The target is ferredoxin from Streptomyces.

Target sequence: MSGRPDADRDTSAAAPESGAGTQTWRVRVDATACMGTGICAGVAPGRFRVRDGVSHPTDEFVPPTQQVVDAAESCPLEAISVTHRDTGARIAPEE

Starting antibody Fv, numbered sequentially along each chain: VH: QVQLVQSGAEVKKPGASVKVSCKAFGYTFTMFHIHWVRQAPGQGLEWVGWINPGLGLTNYAQKFQGRVTMTRDTSISTAYMELSRLRSDDTAVYYCARIRPANFAFAIWGQGTMVTVSS VL: DIQMTQSPSSVSASVGDRVTIACRASESVDIWVNWYQQRPGKAPQLLIYAASNLESGVPSRFSGSGSGTDFTLTINSLQPEDFATYYCQQVSKYPLTFGGGTKLEIK

This is the structural model for those sequences.
Amino acid sequence: MSGRPDADRDTSAAAPESGAGTQTWRVRVDATACMGTGICAGVAPGRFRVRDGVSHPTDEFVPPTQQVVDAAESCPLEAISVTHRDTGARIAPEE
Amino acid sequence: QVQLVQSGAEVKKPGASVKVSCKAFGYTFTMFHIHWVRQAPGQGLEWVGWINPGLGLTNYAQKFQGRVTMTRDTSISTAYMELSRLRSDDTAVYYCARIRPANFAFAIWGQGTMVTVSS
Amino acid sequence: DIQMTQSPSSVSASVGDRVTIACRASESVDIWVNWYQQRPGKAPQLLIYAASNLESGVPSRFSGSGSGTDFTLTINSLQPEDFATYYCQQVSKYPLTFGGGTKLEIK
Repeated sequence: MSGRPDADRDTSAAAPESGAGTQTWRVRVDATACMGTGICAGVAPGRFRVRDGVSHPTDEFVPPTQQVVDAAESCPLEAISVTHRDTGARIAPEE
Repeated sequence: QVQLVQSGAEVKKPGASVKVSCKAFGYTFTMFHIHWVRQAPGQGLEWVGWINPGLGLTNYAQKFQGRVTMTRDTSISTAYMELSRLRSDDTAVYYCARIRPANFAFAIWGQGTMVTVSS
Repeated sequence: DIQMTQSPSSVSASVGDRVTIACRASESVDIWVNWYQQRPGKAPQLLIYAASNLESGVPSRFSGSGSGTDFTLTINSLQPEDFATYYCQQVSKYPLTFGGGTKLEIK
């Protein structure tokens, strides 16, 4: 659960150093923490689906998206984590 | 109407085990966790853990790890909590509870099951 | 574990009084505190969720406030049916924990 800011080294047309395209964030749900309330699917429509009482991201890798951050922050138990795809740096929820 | 109905009172000796049931009505059983909360006579509320009936996943408070087992039978929409190696301080009313969609609070409670542990 | 400390442990009051019950968390729980009412011999009933949101069907004389570590349940103009025990609960971190309770008695 370590947090690190994005490594932003872009200048002009240079390829991203991290090796990721535009989908630079990784979304995960800890099924042992998730209470299955459905709040995340309401906050970030199309990004989460609730199945069998557990929230699942529809895509593991996403572009930087405020709704995904909001979903992670809407869960008090920190069941949703958003990290930088290449570095693992924590993007949400903030500590 | 959403409802949780629990099994009847139990009297046990120290060292025995008890298994309390919680039958769900009026909703899709596999879509919501069942939480267990206990209350010793004259005391406050203590969270024991939850089971996800769809996947069989559990989360136990560390205090009960190794003595509690939560299970379910989805064919009869029933959750179970079994507590082993009973002690007198396990005497309590045991409740099952469920959240309402879109909040993290126990809006629905069973009626409670009194478990008495005495020699 | 996050310890929830309620005060007072009991209070005597009259119908029509305003009563305030406090709950303090041992570390920040943001807004993730619920309040329950329990009448003798009955299961707890949800009053307030996420610090300040009134559960459907709960009378408007109940209100909640707070964030971080300090939370308050207020009952304006007590009614006879409000004499019960009240519990706060945090849902910020496992294990979920309750306060020790506040017994509200008729004077």

All structures here are predicted, and every shift in binding comes from a computational assessment of those structures, not from measurement.

## Candidate 1: light position 91

Light Val91 to Thr changes a CDR-L3 residue that only grazes target Pro76 and Leu77. Predicted affinity falls sharply, and the starting sequence remains the working design. The variant cannot be placed reliably on the target, so contacts do not explain the loss. Threonine is close to valine in size, which suggests that its hydroxyl may be unwelcome in a nonpolar site supporting the loop.

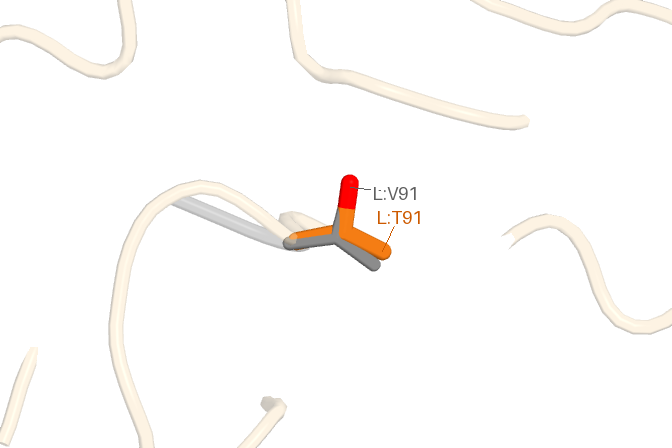
Light Val91 to Thr, with the old side chain gray and the new one orange; target residues, blue in the close-ups, are too distant to appear here. Dashes in these pictures mark polar contacts in a single prediction; only those that persist from model to model count as bonds in the text.

## Candidate 2: heavy 50 and light 92

Heavy Trp50 to His is paired with light Ser92 to Tyr. The tryptophan, in CDR-H2, rests against target Thr32, while the CDR-L3 serine brushes target Pro76 and Leu77. The pair is disfavored by the calculation and dropped. No dependable bound structure emerges. A smaller ring at heavy 50 could lose packing, or a bulky one at light 92 could crowd the interface, but the two effects cannot be separated.

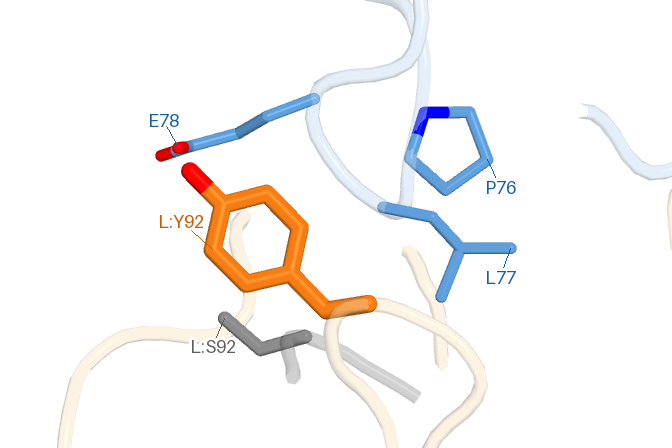
Light Ser92 to Tyr, with target Pro76, Leu77 and Glu78.

## Candidate 3: heavy position 57

Heavy Leu57 to Ile alters a CDR-H2 side chain that lies against target Ala31. The change is predicted to be deleterious, so leucine stays. The modelled complex is too uncertain to assign new contacts. Both residues are hydrophobic and equal in size, so the likely issue is shape, since isoleucine branches closer to the backbone.

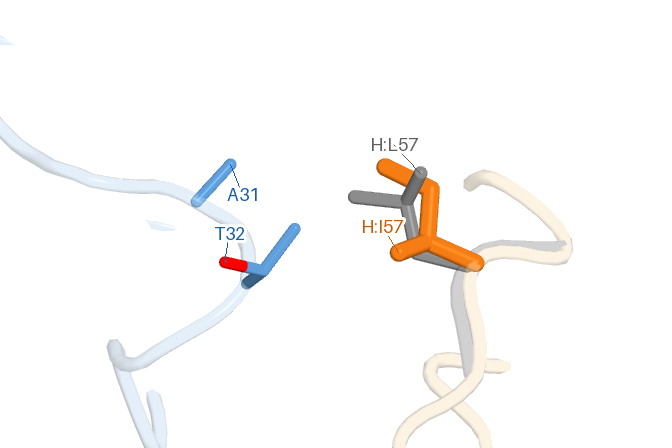
Heavy Leu57 to Ile, beside target Ala31 and Thr32.

## Candidate 4: heavy 99 and light 94

This candidate combines heavy Ile99 to Phe in CDR-H3 with light Tyr94 to Arg in CDR-L3. The isoleucine contacts target Thr37. The tyrosine hydrogen-bonds to the backbone of target Ala33 and sits against both Ala33 and Leu77. The calculation strongly disfavors the pair, and neither change is kept. How the variant would sit is unclear. Arginine may be a poor match for the nonpolar patch, and phenylalanine may be too large beside target Thr37; either could be responsible.

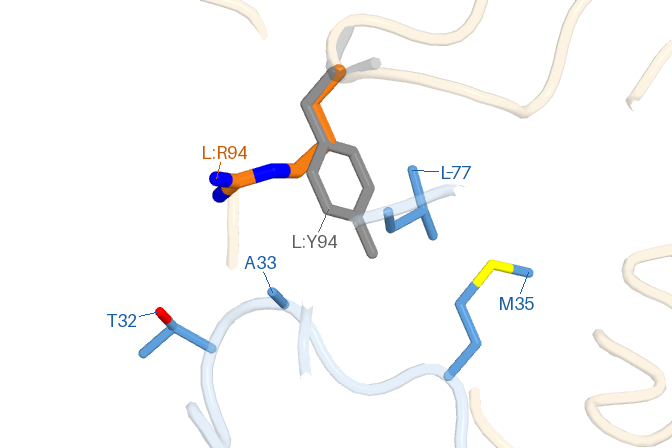
Light Tyr94 to Arg, with target Thr32, Ala33, Met35 and Leu77.

## Candidate 5: heavy 101 and 104

Heavy Pro101 to Phe and heavy Phe104 to Ala both lie in CDR-H3. The proline just reaches target Thr37, whereas Phe104 packs among target Met35, Thr37, Ile39, Cys75 and Pro76. Predicted affinity rises sharply, and both changes enter the working design.

Heavy Phe101 only skims target Gly36 and Thr37, and heavy Ala104 retains just the contact with target Pro76. Elsewhere, heavy His35 and light Leu96 now meet target Met35, and light Trp32 reaches target Ile39, while heavy Leu55 leaves target Asp52 and Val54. Removing the large ring at heavy 104 may let the target settle against neighboring side chains, although this pair alone cannot assign the credit. A residue with many contacts is not necessarily the best fit.

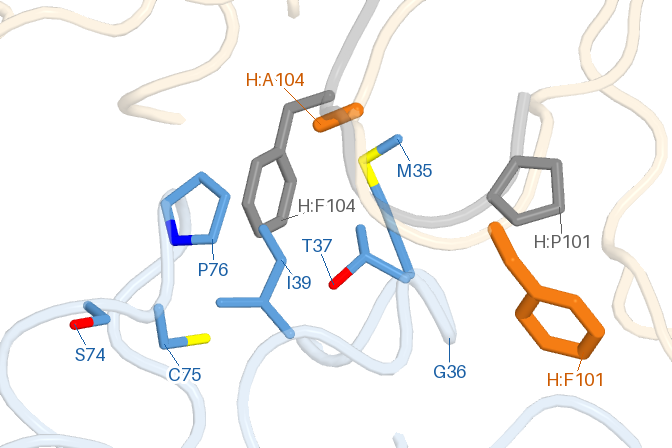
Heavy Phe104 to Ala and Pro101 to Phe, with target residues including Met35, Thr37, Ile39 and Pro76.

## Candidate 6: heavy position 102

Heavy Ala102 to Gly removes a methyl group from a CDR-H3 residue whose backbone hydrogen-bonds to the backbone of target Thr37. The change is favored by the calculation and carried forward. The bond persists, and neighboring heavy Phe101 now rests against target Thr37 and Gly38. In this sequence context, the flexibility of glycine may help the ring reach the surface.

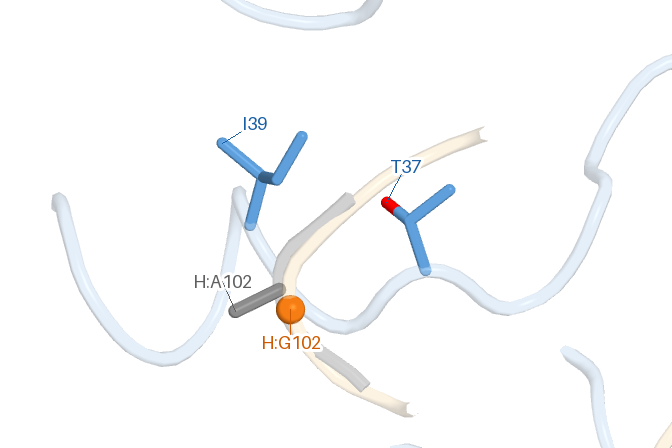
Heavy Ala102 to Gly, near target Thr37 and Ile39.

## Candidate 7: light position 30

Light Asp30 to Arg reverses the charge of a CDR-L1 residue that has no consistent contact with the target. This is predicted to be beneficial, and arginine joins the working design. It hydrogen-bonds to the backbone of target Glu73, Cys75 and Pro76 and lies against Glu78, while light Leu96 loses its contact with target Met35. The gain probably comes from a long, positive side chain that can reach backbone carbonyls in an acidic region, where aspartate would tend to be repelled.

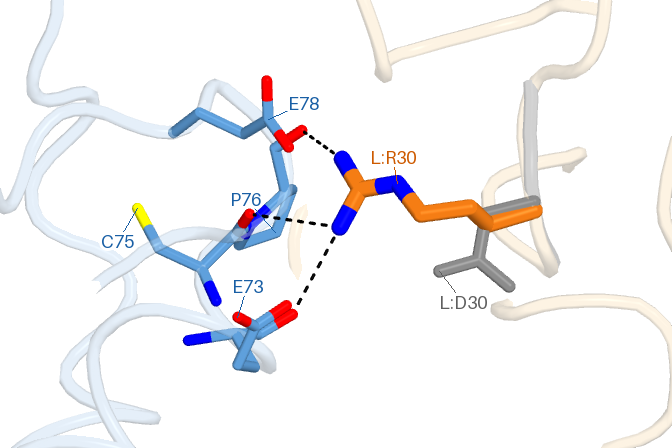
Light Asp30 to Arg, with target Glu73, Cys75, Pro76 and Glu78.

## Candidate 8: heavy position 102

Heavy Gly102 to His adds a ring at the position that pairs with the backbone of target Thr37. Predicted affinity is essentially unchanged, and glycine stays. Histidine makes the same main-chain hydrogen bond, which probably explains the tolerance, as that bond needs no particular side chain.

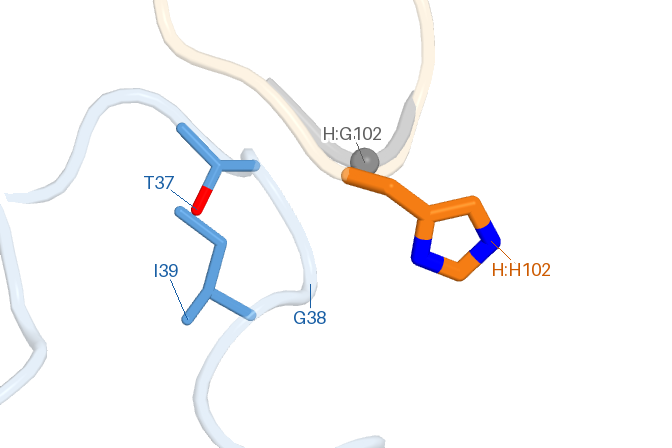
Heavy Gly102 to His, with target Thr37, Gly38 and Ile39.

## Candidate 9: heavy position 102

Heavy Gly102 to Ala restores the starting residue at the backbone link to target Thr37. The reversal is predicted to be neutral and is not adopted. The hydrogen bond again survives. The advantage of glycine in candidate 6 does not reappear now that light Arg30 is present, and the contacts do not say why. Any preference for glycine therefore looks dependent on context.

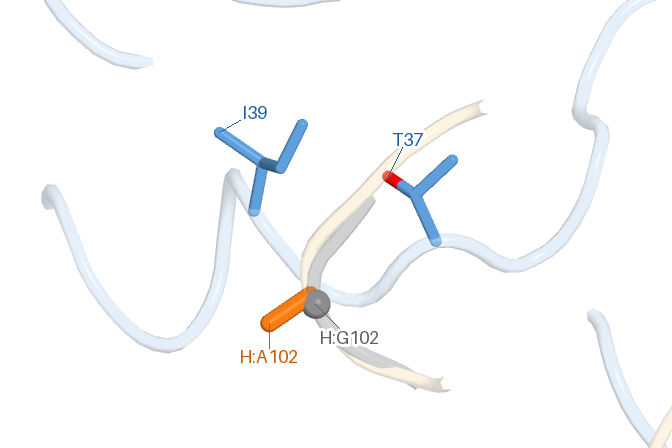
Heavy Gly102 to Ala, near target Thr37 and Ile39.

## Candidate 10: heavy position 31

Heavy Met31 to Asp changes a CDR-H1 residue in glancing contact with target Val50, Asp52 and Gly53. The calculation neither favors nor disfavors it, so methionine remains. The new carboxylate sits near the like charge of target Asp52. Solvent at this edge of the interface may soften the repulsion.

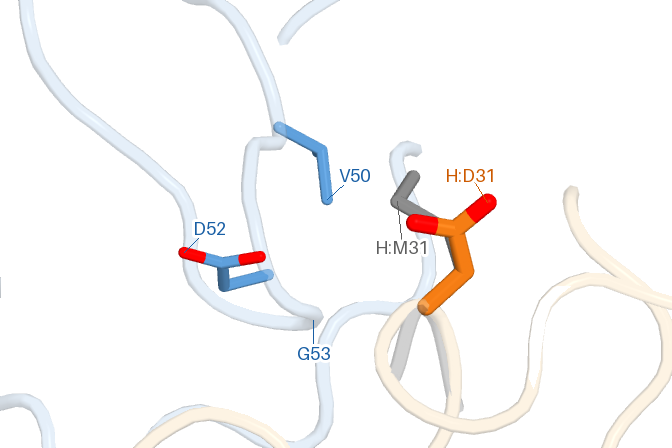
Heavy Met31 to Asp, with target Val50, Asp52 and Gly53.

## Candidate 11: heavy position 101

Heavy Phe101 to Pro brings back the starting residue in place of a ring that now covers target Thr37, Gly38 and Val50. Predicted affinity holds about level, and the working design keeps phenylalanine. Proline makes only faint contact with target Thr37, so the ring's packing seems to add little. This points to heavy Phe104 to Ala as the main source of the gain in candidate 5, though the surrounding sequence has since changed.

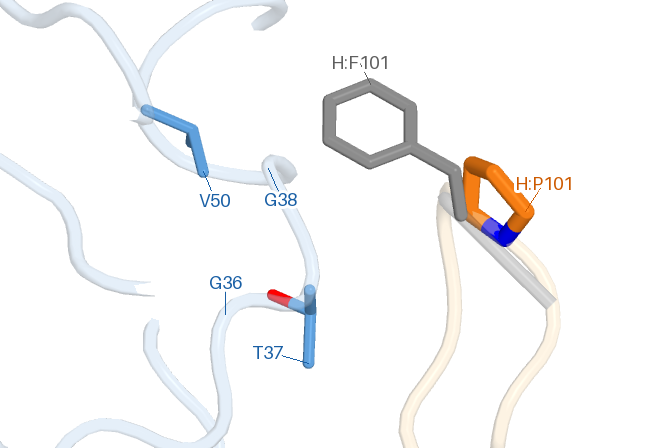
Heavy Phe101 to Pro, with target Gly36, Thr37, Gly38 and Val50.

## Candidate 12: heavy position 101

Heavy Phe101 to Asp puts a short acid where the ring meets target Thr37, Gly38 and Val50. The predicted effect is neutral, and the change is set aside. Aspartate only brushes target Thr37 and Gly38. Losing the packing and adding a charge at no clear cost suggests that this position is permissive.

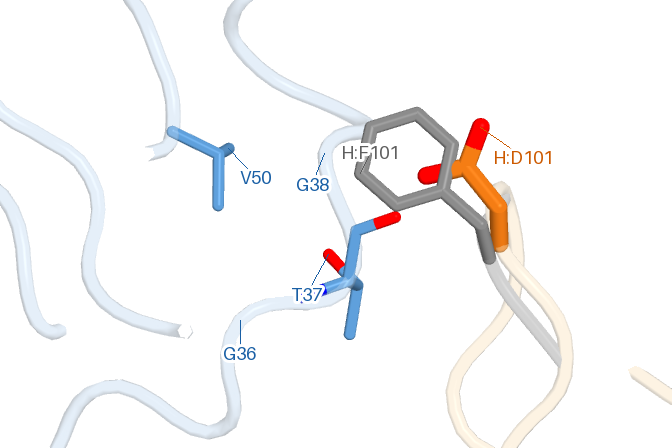
Heavy Phe101 to Asp, with target Gly36, Thr37, Gly38 and Val50.

## Candidate 13: heavy 30 and 52

Heavy Thr30 to His in CDR-H1 accompanies heavy Asn52 to Val in CDR-H2. The threonine lightly touches target Asp52 and Gly53, and the asparagine hydrogen-bonds to the backbone of target Asp52. Together they leave predicted affinity about where it is, and neither is retained. Valine loses the bond and just grazes target Asp52 and Val54, while histidine forms its own hydrogen bond to target Asp52. One bond may offset the other, or both may matter little.

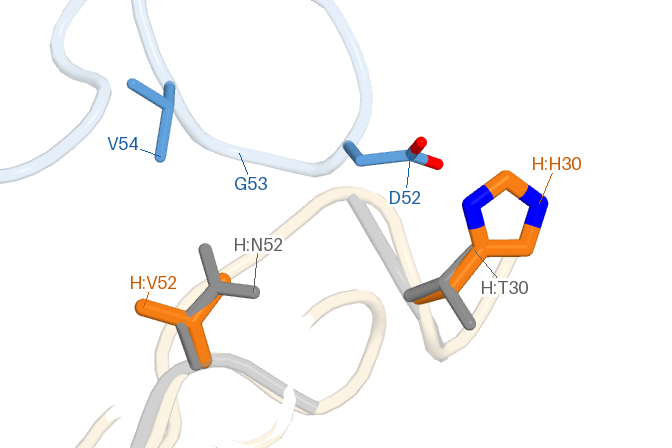
Heavy Asn52 to Val and Thr30 to His, with target Asp52, Gly53 and Val54.

## Candidate 14: heavy position 103

Heavy Asn103 to Arg lengthens a CDR-H3 side chain in marginal contact with target Thr37 and Ile39. The calculation shows no real preference, and asparagine stays. Arginine merely skims target Thr37. Unlike light Arg30, it finds no hydrogen-bond partner on the target, suggesting that positive charge alone is not enough.

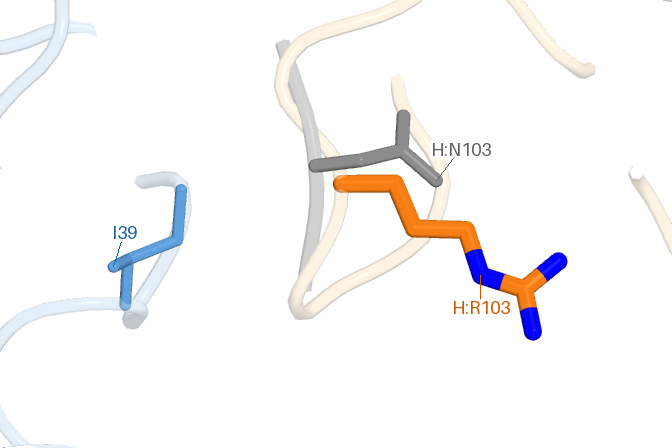
Heavy Asn103 to Arg, near target Ile39.

## Candidate 15: heavy position 101

Heavy Phe101 to Arg replaces the ring lying over target Thr37, Gly38 and Val50 with a flexible cation. This is predicted to be neutral, leaving the working design as it is. Arginine hydrogen-bonds to the backbone of target Gly36 and still leans on Thr37. Since proline and aspartate fare similarly without that bond, the position probably contributes little whichever contacts it makes.

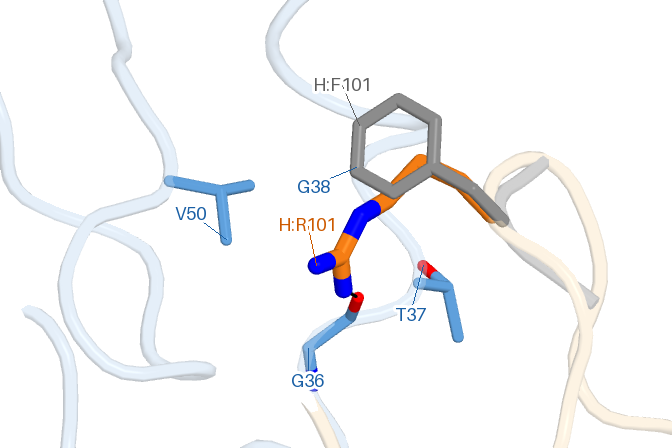
Heavy Phe101 to Arg, with target Gly36, Thr37, Gly38 and Val50.

## Candidate 16: heavy 52 and 101

Heavy Asn52 to Gln is combined with heavy Phe101 to Tyr. The asparagine bonds to the backbone of target Asp52, and the phenylalanine contacts target Thr37, Gly38 and Val50. Predicted affinity hardly moves, and the pair is not carried forward. Glutamine keeps the bond and adds packing against target Asp52, tyrosine covers the same residues as phenylalanine, and heavy His33 gains a hydrogen bond to the backbone of target Met35. Both changes largely preserve the existing chemistry, and the extra contacts apparently add little.

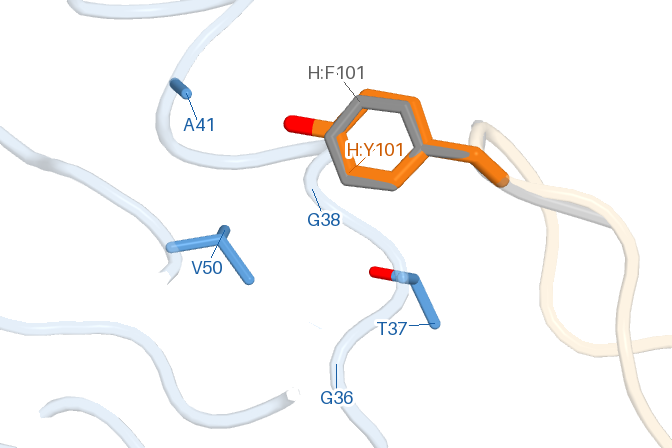
Heavy Phe101 to Tyr, with target Gly36, Thr37, Gly38, Ala41 and Val50.

## Candidate 17: heavy 104 and light 94

Heavy Ala104 to Ile comes with light Tyr94 to Ile. The alanine touches target Pro76, while the tyrosine bonds to the backbone of target Ala33 and lies against Ala33 and Leu77. The combination is predicted to be strongly deleterious and is discarded.

Heavy Ile104 contacts target Thr37 as well as Pro76. Light Ile94 keeps target Leu77 but loses both interactions with Ala33, and heavy Trp50 shifts from target Thr32 to Ala33, Met35 and Leu77. The missing tyrosine bond would fit candidate 4, and renewed bulk at heavy 104 would fit candidate 5, but neither cause is isolated.

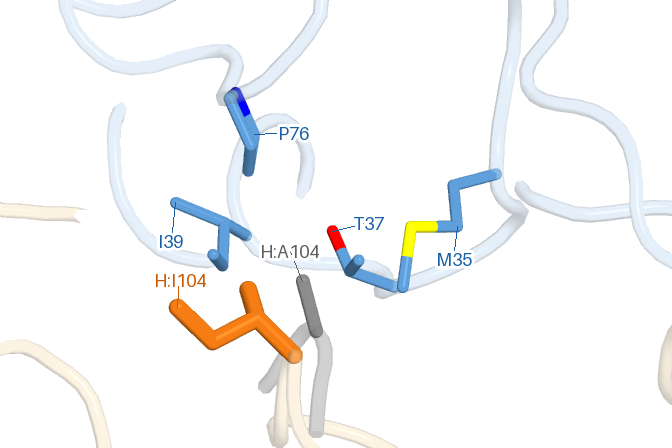
Heavy Ala104 to Ile, with target Met35, Thr37, Ile39 and Pro76.

## Candidate 18: heavy position 52

Heavy Asn52 to Asp puts an acid in place of the amide that bonds to the backbone of target Asp52. Predicted affinity falls, so asparagine is kept. The aspartate loses the bond and only grazes target Asp52, Gly53 and Val54, while heavy His33 gains contact with target Gly53. Valine also loses this bond in candidate 13, without a net penalty, so repulsion from target Asp52 is a plausible cause. The accompanying heavy His30 in that candidate leaves the comparison uncertain.

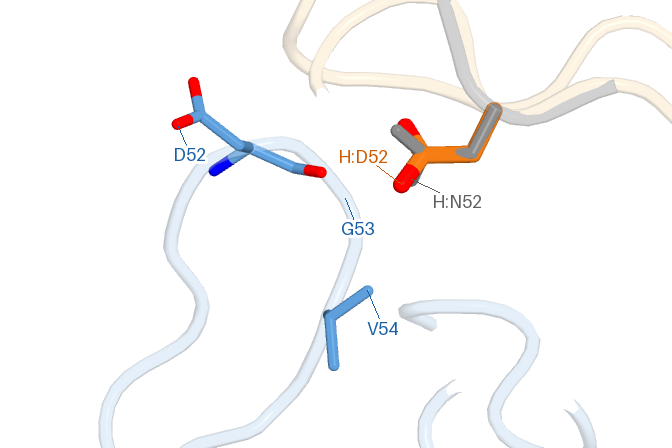
Heavy Asn52 to Asp, with target Asp52, Gly53 and Val54.

## The resulting design

The best design overall is candidate 7, which the calculation strongly favors over the start. It carries heavy Pro101 to Phe, Ala102 to Gly and Phe104 to Ala, together with light Asp30 to Arg, and its interface is predicted with confidence.

Final sequence: VH: QVQLVQSGAEVKKPGASVKVSCKAFGYTFTMFHIHWVRQAPGQGLEWVGWINPGLGLTNYAQKFQGRVTMTRDTSISTAYMELSRLRSDDTAVYYCARIRFGNAAFAIWGQGTMVTVSS VL: DIQMTQSPSSVSASVGDRVTIACRASESVRIWVNWYQQRPGKAPQLLIYAASNLESGVPSRFSGSGSGTDFTLTINSLQPEDFATYYCQQVSKYPLTFGGGTKLEIK

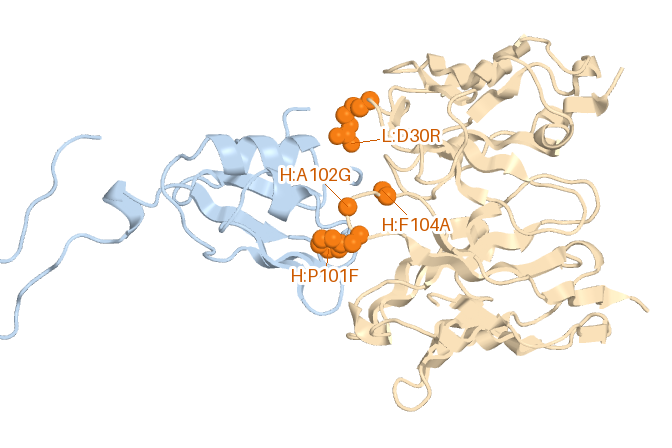
The whole final complex, with the target pale blue, the binder pale orange and the side chains that differ from the start as orange spheres.

## What this target wants

The predictions favor a binder that hydrogen-bonds to the target's exposed backbone while fitting closely around target Met35, Thr37, Ile39 and Pro76. The clearest single preference is arginine at light 30, facing the acidic stretch from target Glu73 to Glu78. A small residue at heavy 104 also appears favored, with heavy His35 and light Trp32 supplying packing nearby.

The modelled interface further rests on heavy His33, Asn52 and Asn59 and light Tyr94, which bond to the backbone of target Cys34, Asp52, Thr32 and Ala33, respectively. Heavy Trp50, Leu57 and Ile99 provide nonpolar packing. The predictions support keeping heavy Leu57 and light Val91, where even similar residues are disfavored. The case for light Tyr94 and heavy Trp50 and Ile99 comes only from paired changes.

Heavy 101 accepts aromatic, charged and proline residues, and heavy 102 keeps its backbone bond as glycine, alanine or histidine. Heavy 31 and 103 each tolerate the one replacement tried. The predictions argue against an acid at heavy 52 or light 30, a polar replacement at light 91, branching near the backbone at heavy 57 and, more tentatively, bulk at heavy 104 or loss of the tyrosine at light 94.